Antibody changes against a bacterial DUF5615 domain-containing protein

The target sequence: MKVLLDESLPRRLKDALEGHDVSTVRDEDWDGKKNGELLELASGRFDVFVTPDQGFEHQQNLRRIDMGVIVLIAKTNRLVDYLPLVSRLLDALASRAAWPDHPRLRLTGRCT

The starting antibody Fv, with each chain numbered sequentially: VH: QVQLKESGPGLVQPSQTLSLTCTVSGFSLTYYLINWVRQATGRGLEWMGGVFDGDLTGYNSALKSRLTITRDTSKSQVFLKMHSLQSEDTATYYCARDDLSTEDSHLGLDAWGQGTTVTVSS VL: DIQMTQSPASLSASLGETVTIECRASEDIDNYLAWYQQKPGKSPQLLIYNADNLETGVPSRFSGSGSGTQYSLKINSLQSEDVASYFCQHVNLLSSTFGGGTKLELK

Predicted structure:
């Protein structure tokens, strides 16, 4: 699956997503793009966008996009606080084929 | 003071299972990924695998079929089990840590144990 | 798996010389590279992380450079305590590969 990670997520998080083709917004030279522009650039090129920004929920509702969105919420922006969410993120990615007609998945983690 | 210390048998027989323990002190496993690295006499360093928790592990593809790395955070210990030992597994075994506590972690093994030598008898 | 090719395998140099050790990756590793020093009979010690960042306490005569698939460790003004083996490492969270090592000796 082609996965795009929001620039605000720790870059090393992509190393934990084995079995997927993962890029960051910075890897694509899209850092600093506004949410709408980013979704337009990513649509058709990526299957899933992963972001800590809950505001993407209302952006997705206002636009038709050919891409899933996962909101990934950790206690802090440190890598160590995102890693406990990886198994749930991988499970969501494995089920992506069922998403075209389903609500966007929201992932939340416990504080450590 | 940060310390990692490997322990286990020094001599094992072929086809047996190796069990090693890495005991850490001076830091919490909560924020660190622990790696096992081995070095045969006259050879270089070989990364074996690493563990953060029971579900987040990585293994050298050449060793994956016979290697299991686990941790017990409450005991400050990380464990290595490797089945089907052969003479080629004779080496010094190290545990070493990566710091995961930074926002964009700069991985590198910044602390190492002294190593434990394991000889697989012929 | 990513392969790391390190050269030379051995190196002799005089005190005060500048030496360079090379490390080539089988694919672009995006500066996810570390360098280690291992003195005889001792555990390895981290010198450089992220290709060019000096670890705390490492002398400034050590430096790292490179990008993509090609990386170098440079030792300016070689000292006697620099006699050691040196290893590069491609460093990912859940996978890693060491180079074959370079043994540095004094002439």
């Amino acid at each position: 699956m082609k996965v795009l990670l929001d620039e605000s997520l720790p870059r090393r998080l992509k190393d934990a997503l084995e079995g997927h083709d993962v890029s960051t917004v910075r890897d694509e030279d899209w850092d600093g793009k506004k949410n709408g522009e980013l979704l337009e650039l990513a649509s058709g090129r990526f299957d899933v966008f992963v972001t800590p920004d809950q505001g993407f929920e209302h952006q997705q509702n206002l636009r038709r996009i050919d891409m899933g969105v996962i909101v990934l919420i950790a206690k802090t922006n440190r890598l160590v606080d995102y890693l406990p969410l990886v198994s749930r993120l991988l499970d969501a990615l494995a089920s992506r084929a069922a998403w075209p007609d389903h609500p966007r998945l929201r992932l939340t983690g416990r504080c450590t | 003071q940060v310390q990692l210390k490997e322990s286990g048998p020094g001599l094992v027989q072929p086809s047996q299972t190796l069990s090693l323990t890495c005991t850490v002190s001076g830091f919490s496993l909560t924020y660190y990924l622990i790696n096992w690295v081995r070095q045969a006499t006259g050879r270089g360093l070989e990364w074996m695998g690493g563990v953060f928790d029971g579900d987040l592990t990585g293994y050298n593809s050449a060793l994956k079929s016979r290697l299991t790395i686990t941790r017990d955070t409450s005991k400050s210990q990380v464990f290595l089990k490797m089945h089907s030992l052969q003479s080629e597994d004779t080496a010094t075994y190290y545990c070493a840590r990566d710091d995961l506590s930074t926002e964009d972690s700069h991985l590198g093994l910044d602390a190492w144990g002294q190593g434990t030598t394991v000889t697989v008898s012929s | 798996d990513i392969q790391m090719t390190q050269s030379p395998a051995s190196l002799s140099a005089s005190l005060g010389e500048t030496v360079t050790i090379e490390c080539r990756a089988s694919e672009d590793i995006d500066n996810y590279l570390a360098w280690y020093q291992q003195k005889p009979g001792k555990s390895p010690q981290l010198l450089i992380y992220n290709a060019d960042n000096l670890e705390t306490g490492v002398p400034s005569r050590f430096s790292g450079s490179g990008s993509g698939t090609q990386y170098s460790l440079k030792i300016n003004s070689l000292q006697s305590e620099d006699v050691a083996s040196y290893f590069c490492q491609h460093v990912n969270l859940l996978s890693s590969t060491f180079g074959g090592g370079t043994k540095l000796e004094l002439k």

All structures and binding effects here come from computation, not experiment.

Problem: Do heavy-chain L107D and light-chain L93N weaken or strengthen binding?

Solution: They greatly weaken predicted binding, so the starting design remains the reference for comparison. Heavy-chain Leu107 lies against target Arg12, while light-chain Leu93 touches target Asp15, Ala16 and Leu83. Polar replacements may spoil this packing, but the candidate has no reliable placement from which to judge.

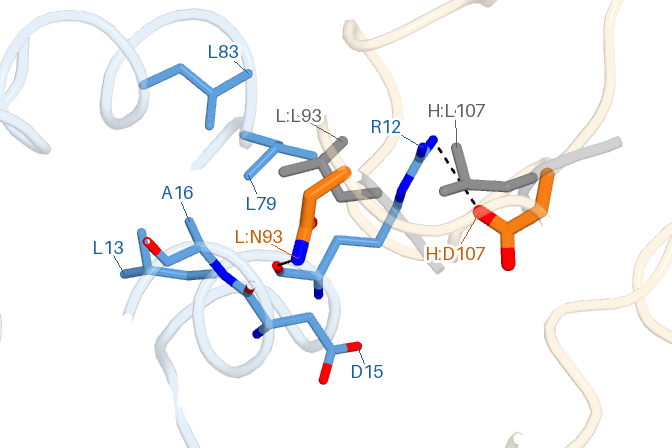
Light-chain L93N and heavy-chain L107D near target Arg12, Asp15 and Leu83, with old side chains gray, new ones orange and target residues blue. Only one of the repeated predictions is pictured each time, with dashes for its possible hydrogen bonds; the discussion ignores those that don't recur across predictions.

Problem: With heavy-chain F52W and L107T and light-chain S95A, does the antibody still hold on as well?

Solution: Yes, and even better in the prediction, making this the new reference. Heavy-chain Trp52 keeps phenylalanine's contacts with target Val80 and Leu83 and also reaches Pro84, plausibly covering more nonpolar surface. Heavy-chain Thr107 only grazes target Arg12, which gains a salt bridge to heavy-chain Asp98. Light-chain position 95 makes no lasting contact either way. The changes share the credit.

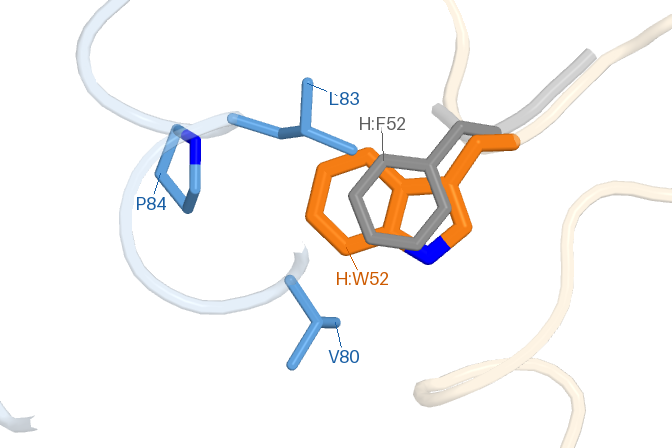
Heavy-chain F52W beside target Val80, Leu83 and Pro84.

Problem: Would I regret ordering heavy-chain L56D with light-chain D30I?

Solution: Probably; predicted binding gets far worse, with no dependable pose. The reference's heavy-chain Leu56, in CDR-H2, rests on target Leu83, a poor neighbor for a charge. Its light-chain Asp30, in CDR-L1, forms a salt bridge with target Arg11, which isoleucine cannot do. Either change could be responsible.

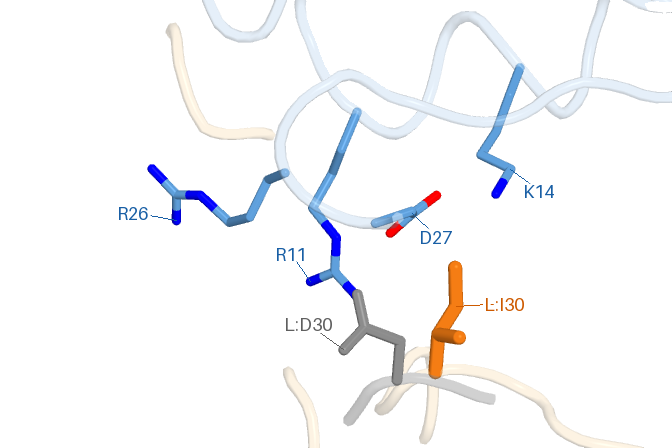
Light-chain D30I near target Arg11 and Asp27.

Problem: If I introduce heavy-chain Y31F, L56V and L100R, does binding go down?

Solution: Yes, predicted binding drops sharply, and the antibody's position becomes uncertain. In the reference, heavy-chain Tyr31, Leu56 and Leu100 together cover target Val80 and Leu83. Arginine brings a charge to this greasy patch, valine shortens the reach, and phenylalanine lacks the hydroxyl. Their effects cannot be separated.

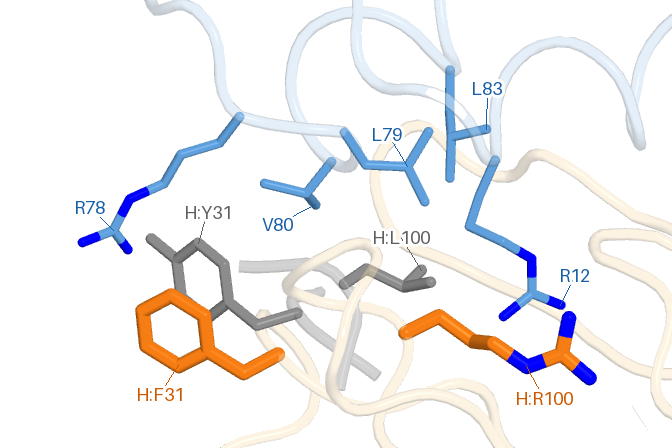
Heavy-chain L100R and Y31F near target Val80 and Leu83.

Problem: Do heavy-chain S101I and T107E with light-chain L94F weaken or strengthen binding?

Solution: They weaken it in the model, although all three positions go from glancing to fuller contact. Heavy-chain Ile101 meets target Arg78, heavy-chain Glu107 pairs with target Arg11, and light-chain Phe94 lies on target Asp15 and Ala16. Meanwhile, light-chain Asp30 loses its Arg11 salt bridge and light-chain Tyr32 leaves target Arg12. The new contacts may simply displace useful ones.

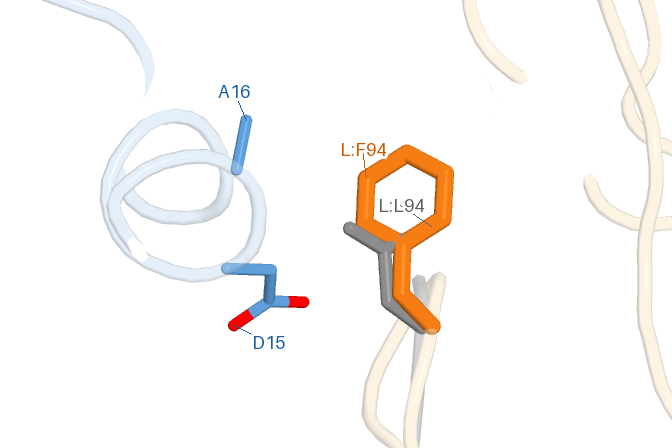
Light-chain L94F beside target Asp15 and Ala16.

Problem: Does the candidate with heavy-chain D98Q and light-chain Y32Q hold on as well as the reference?

Solution: No, it is predicted to hold less well. Neutral heavy-chain Gln98, in CDR-H3, gives up aspartate's salt bridge with target Arg12. Light-chain Gln32 still touches Arg12 and adds a hydrogen bond to target Asp15, but light-chain Asn92 loses its own bond there. The missing charge is a plausible cause, even though light-chain Asp30 now pairs with Arg12.

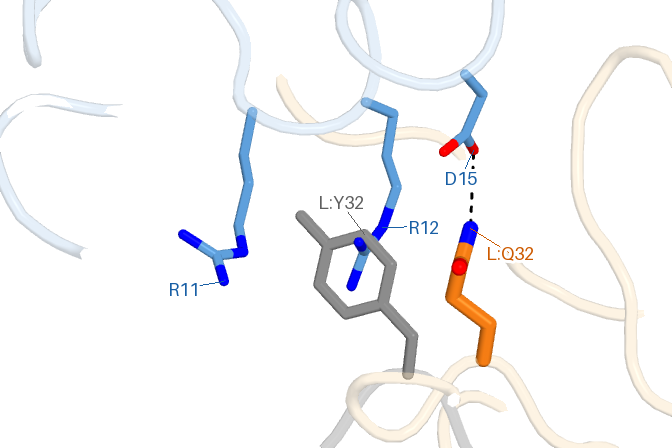
Light-chain Y32Q near target Arg11, Arg12 and Asp15.

Problem: Is heavy-chain Y31F with D98Y an order I'd regret?

Solution: Probably; computed binding is much worse, and no trustworthy pose emerges. Tyrosine cannot replace heavy-chain Asp98's salt bridge to target Arg12, which again suggests that an acid matters here. However, Y31F, beside target Val80, also appears in an earlier poor candidate and may contribute.

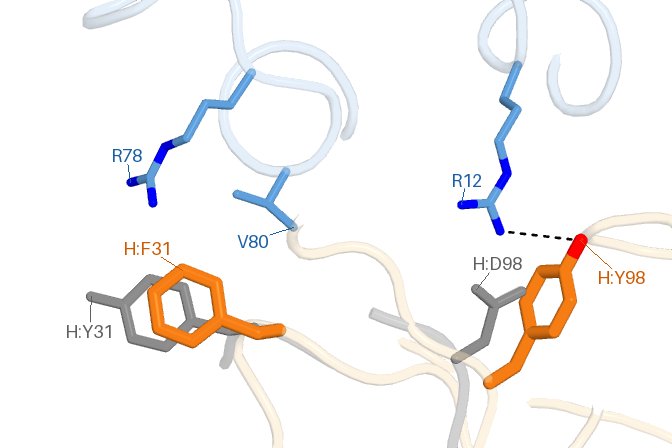
Heavy-chain Y31F and D98Y near target Arg12, Arg78 and Val80.

Problem: If I introduce heavy-chain D98E and light-chain Y32D, does binding go down?

Solution: No, predicted binding holds about steady, and the reference stays. Heavy-chain Glu98 preserves the salt bridge with target Arg12, suggesting that charge matters more than length. Light-chain Asp32 trades tyrosine's packing on Arg12 for a salt bridge with target Arg11, but sits near the like charge of target Asp15. These effects may cancel.

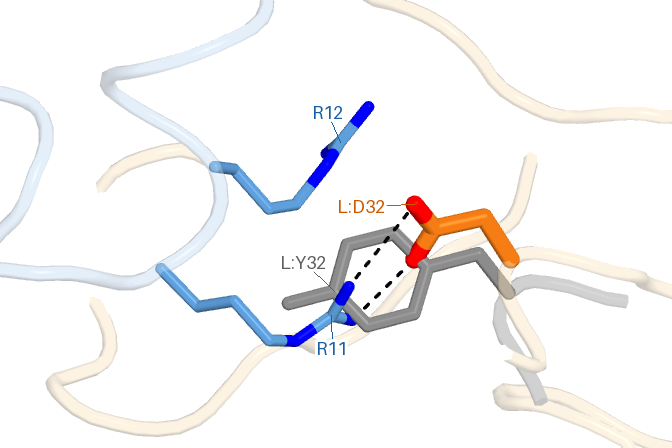
Light-chain Y32D beside target Arg11 and Arg12.

Problem: Do light-chain D30S and L94V weaken or strengthen binding?

Solution: Neither; the prediction is about level, and neither change is kept. At light-chain position 30, serine exchanges the salt bridge with target Arg11 for a backbone hydrogen bond and removes a negative charge near target Asp27. That relief may offset the loss. Light-chain Val94 touches target Glu18, whereas leucine brushes Asp15 and Ala16.

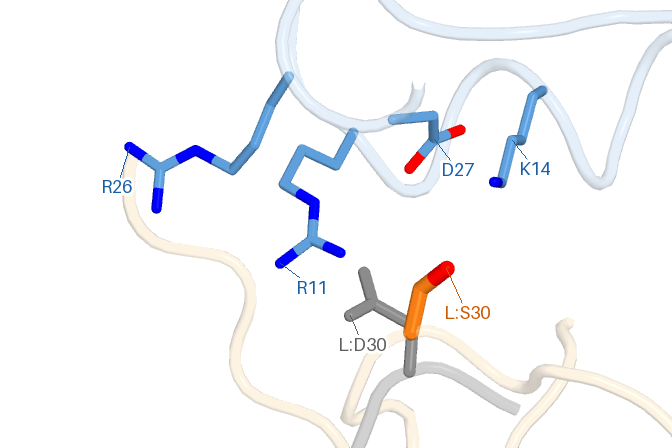
Light-chain D30S near target Arg11 and Asp27.

Problem: With heavy-chain W52S and E103W and light-chain L93K, does the antibody hold on as well as before?

Solution: No, its predicted hold is far weaker, and it cannot be placed reliably. Serine removes the heavy-chain Trp52 ring that covers target Val80, Leu83 and Pro84. A bulky tryptophan replaces heavy-chain Glu103 beside target Asn77 and Arg78. Lysine brings positive charge where light-chain Leu93 touches target Arg12, Asp15 and Leu79. Any of these could hurt.

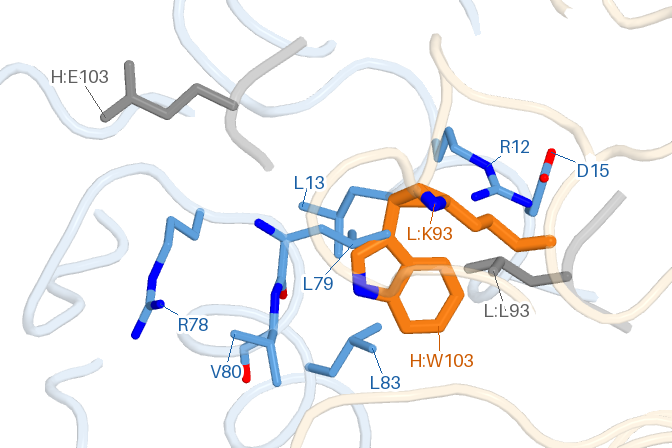
Heavy-chain E103W and light-chain L93K, overlaid on the reference pose, near target Arg12, Asp15 and Arg78.

Problem: Would I regret ordering heavy-chain H106R with light-chain Y32D?

Solution: No, predicted binding improves, and this becomes the reference. Heavy-chain Arg106 makes a backbone hydrogen bond to target Arg12, which histidine only skims. Light-chain Asp32 gives up tyrosine's packing but forms salt bridges with target Arg11 and Lys14, despite nearby Asp15. Y32D gives no gain alongside D98E, so the benefit may come from H106R or from the combination.

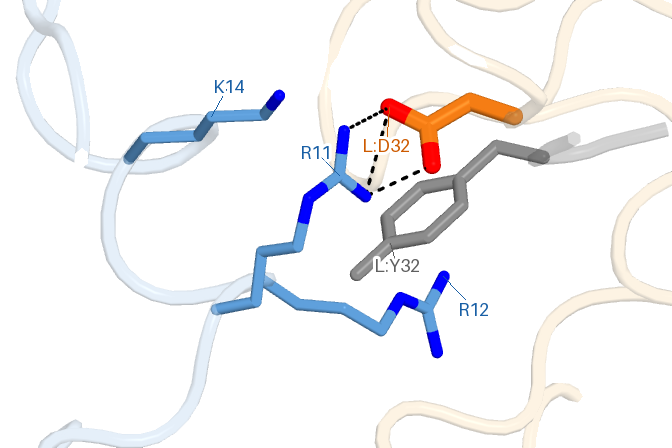
Light-chain Y32D among target Arg11, Arg12 and Lys14.

Problem: If I introduce heavy-chain T107D and light-chain D30R, does binding go down?

Solution: No, it goes up in the prediction, and both changes enter the reference. Light-chain Arg30 turns an unfavorable charge pairing with target Asp27 into a salt bridge, keeps the backbone hydrogen bond to Arg11, and bonds to the backbone of target Val22. Heavy-chain Asp107 lies against target Arg12 as threonine does, and may suit its positive charge. Tolerance of aspartate here casts suspicion on L93N in the first candidate, though the surroundings differ.

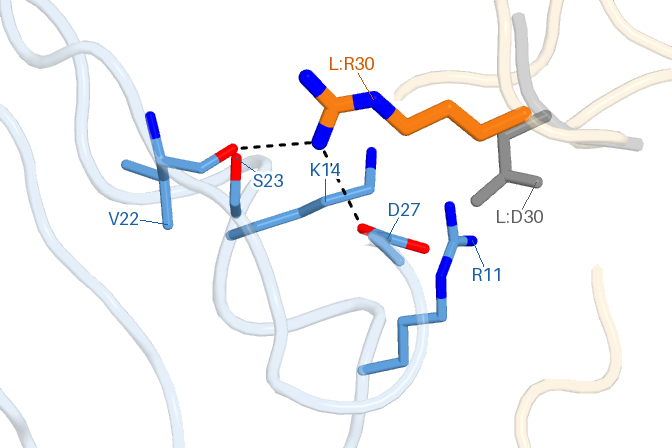
Light-chain D30R near target Arg11, Val22 and Asp27.

Problem: Do heavy-chain Y31S and light-chain R30S weaken or strengthen binding?

Solution: Neither; modelled binding is roughly steady, so the reference stands. Heavy-chain Ser31 keeps little of tyrosine's contact with target Val80. Light-chain Ser30 retains the backbone hydrogen bond to target Arg11 but loses Val22 and Asp27. Arginine's extra contacts therefore look dispensable, and avoiding an acid near Asp27 may matter more.

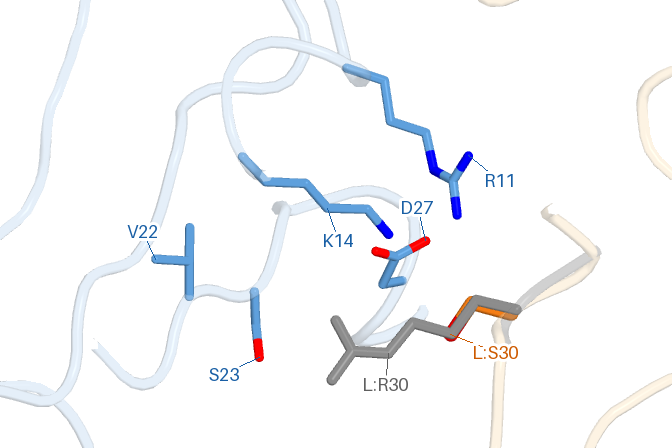
Light-chain R30S near target Arg11, Val22 and Asp27.

Problem: Does the candidate with heavy-chain L100V and E103S still hold on as well?

Solution: No, it is expected to hold far less well. Heavy-chain Val100 keeps the backbone pairing with target Val80, but packs on Leu79 instead of Val80 and Leu83. Heavy-chain Ser103 retains target Asn77 and loses Arg78. Heavy-chain Thr102 also loses its backbone bond to target Leu79, and heavy-chain Trp52 leaves Pro84. The shorter side chains may unsettle CDR-H3.

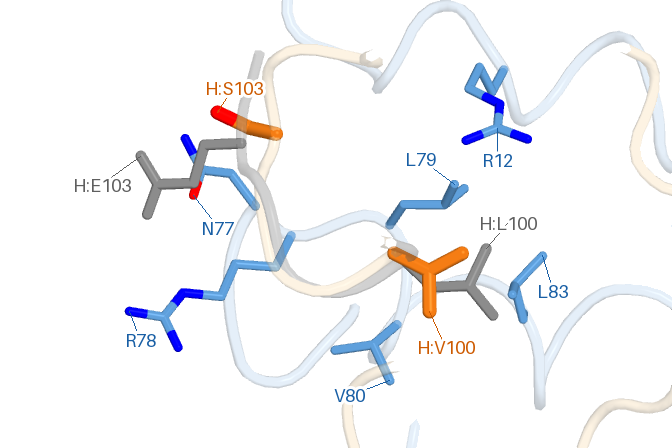
Heavy-chain L100V and E103S near target Asn77, Arg78, Leu79 and Val80.

Problem: Is heavy-chain Y31D with L100V an order I'd regret?

Solution: Not really; predicted binding is about unchanged, and the reference stays. Heavy-chain Asp31 leaves target Val80 and just brushes Arg78. Heavy-chain Val100 now packs on target Leu79, Val80 and Leu83, with its backbone pairing intact. Valine seems acceptable, which points to E103S, alone or combined with L100V, as the previous candidate's trouble.

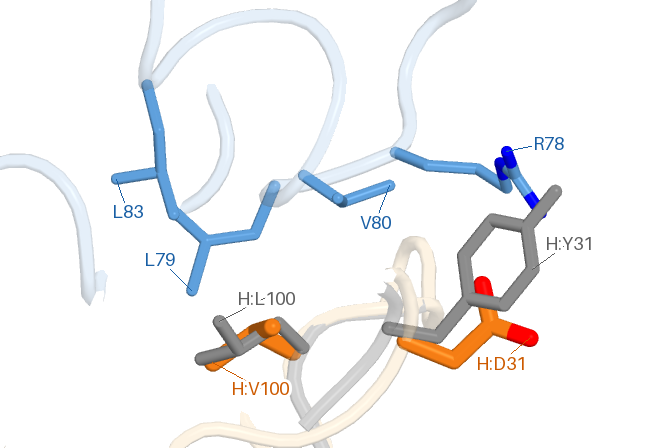
Heavy-chain L100V and Y31D near target Arg78, Leu79, Val80 and Leu83.

The best design carries heavy-chain F52W, H106R and L107D with light-chain D30R, Y32D and S95A, and is predicted to bind far better than the start: VH: QVQLKESGPGLVQPSQTLSLTCTVSGFSLTYYLINWVRQATGRGLEWMGGVWDGDLTGYNSALKSRLTITRDTSKSQVFLKMHSLQSEDTATYYCARDDLSTEDSRDGLDAWGQGTTVTVSS VL: DIQMTQSPASLSASLGETVTIECRASEDIRNDLAWYQQKPGKSPQLLIYNADNLETGVPSRFSGSGSGTQYSLKINSLQSEDVASYFCQHVNLLASTFGGGTKLELK

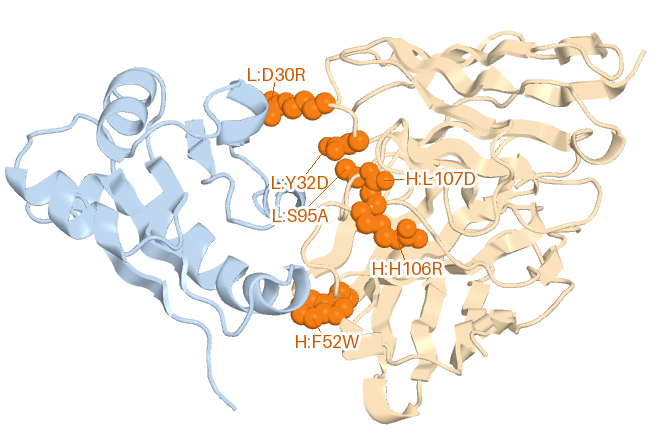
The final complex, with the target pale blue, the antibody pale orange and side chains that differ from the start as orange spheres.

The predictions favor nonpolar cover over target Val80, Leu83 and Pro84: tryptophan at heavy-chain 52, leucine at 56, and leucine or valine at 100. They also favor keeping CDR-H3's backbone bonds to target Leu79 and Val80, with heavy-chain Glu103 beside Asn77 and Arg78. Heavy-chain 31 tolerates serine or aspartate, although both phenylalanine candidates fare badly for reasons the contacts leave unexplained.

Around target Arg11, Arg12 and Lys14, the predictions favor acids at heavy-chain 98 and 107 and light-chain 32, together with the backbone bond from heavy-chain Arg106. Light-chain 30, near target Asp27, suits arginine or serine, and light-chain Leu93 is worth keeping against target Arg12 and Asp15.

Since the changes come in groups, the warnings are inferences: avoid charge on the nonpolar patch, loss of the acid at heavy-chain 98, shrinking heavy-chain 52 or 103, and polar replacements at light-chain 93.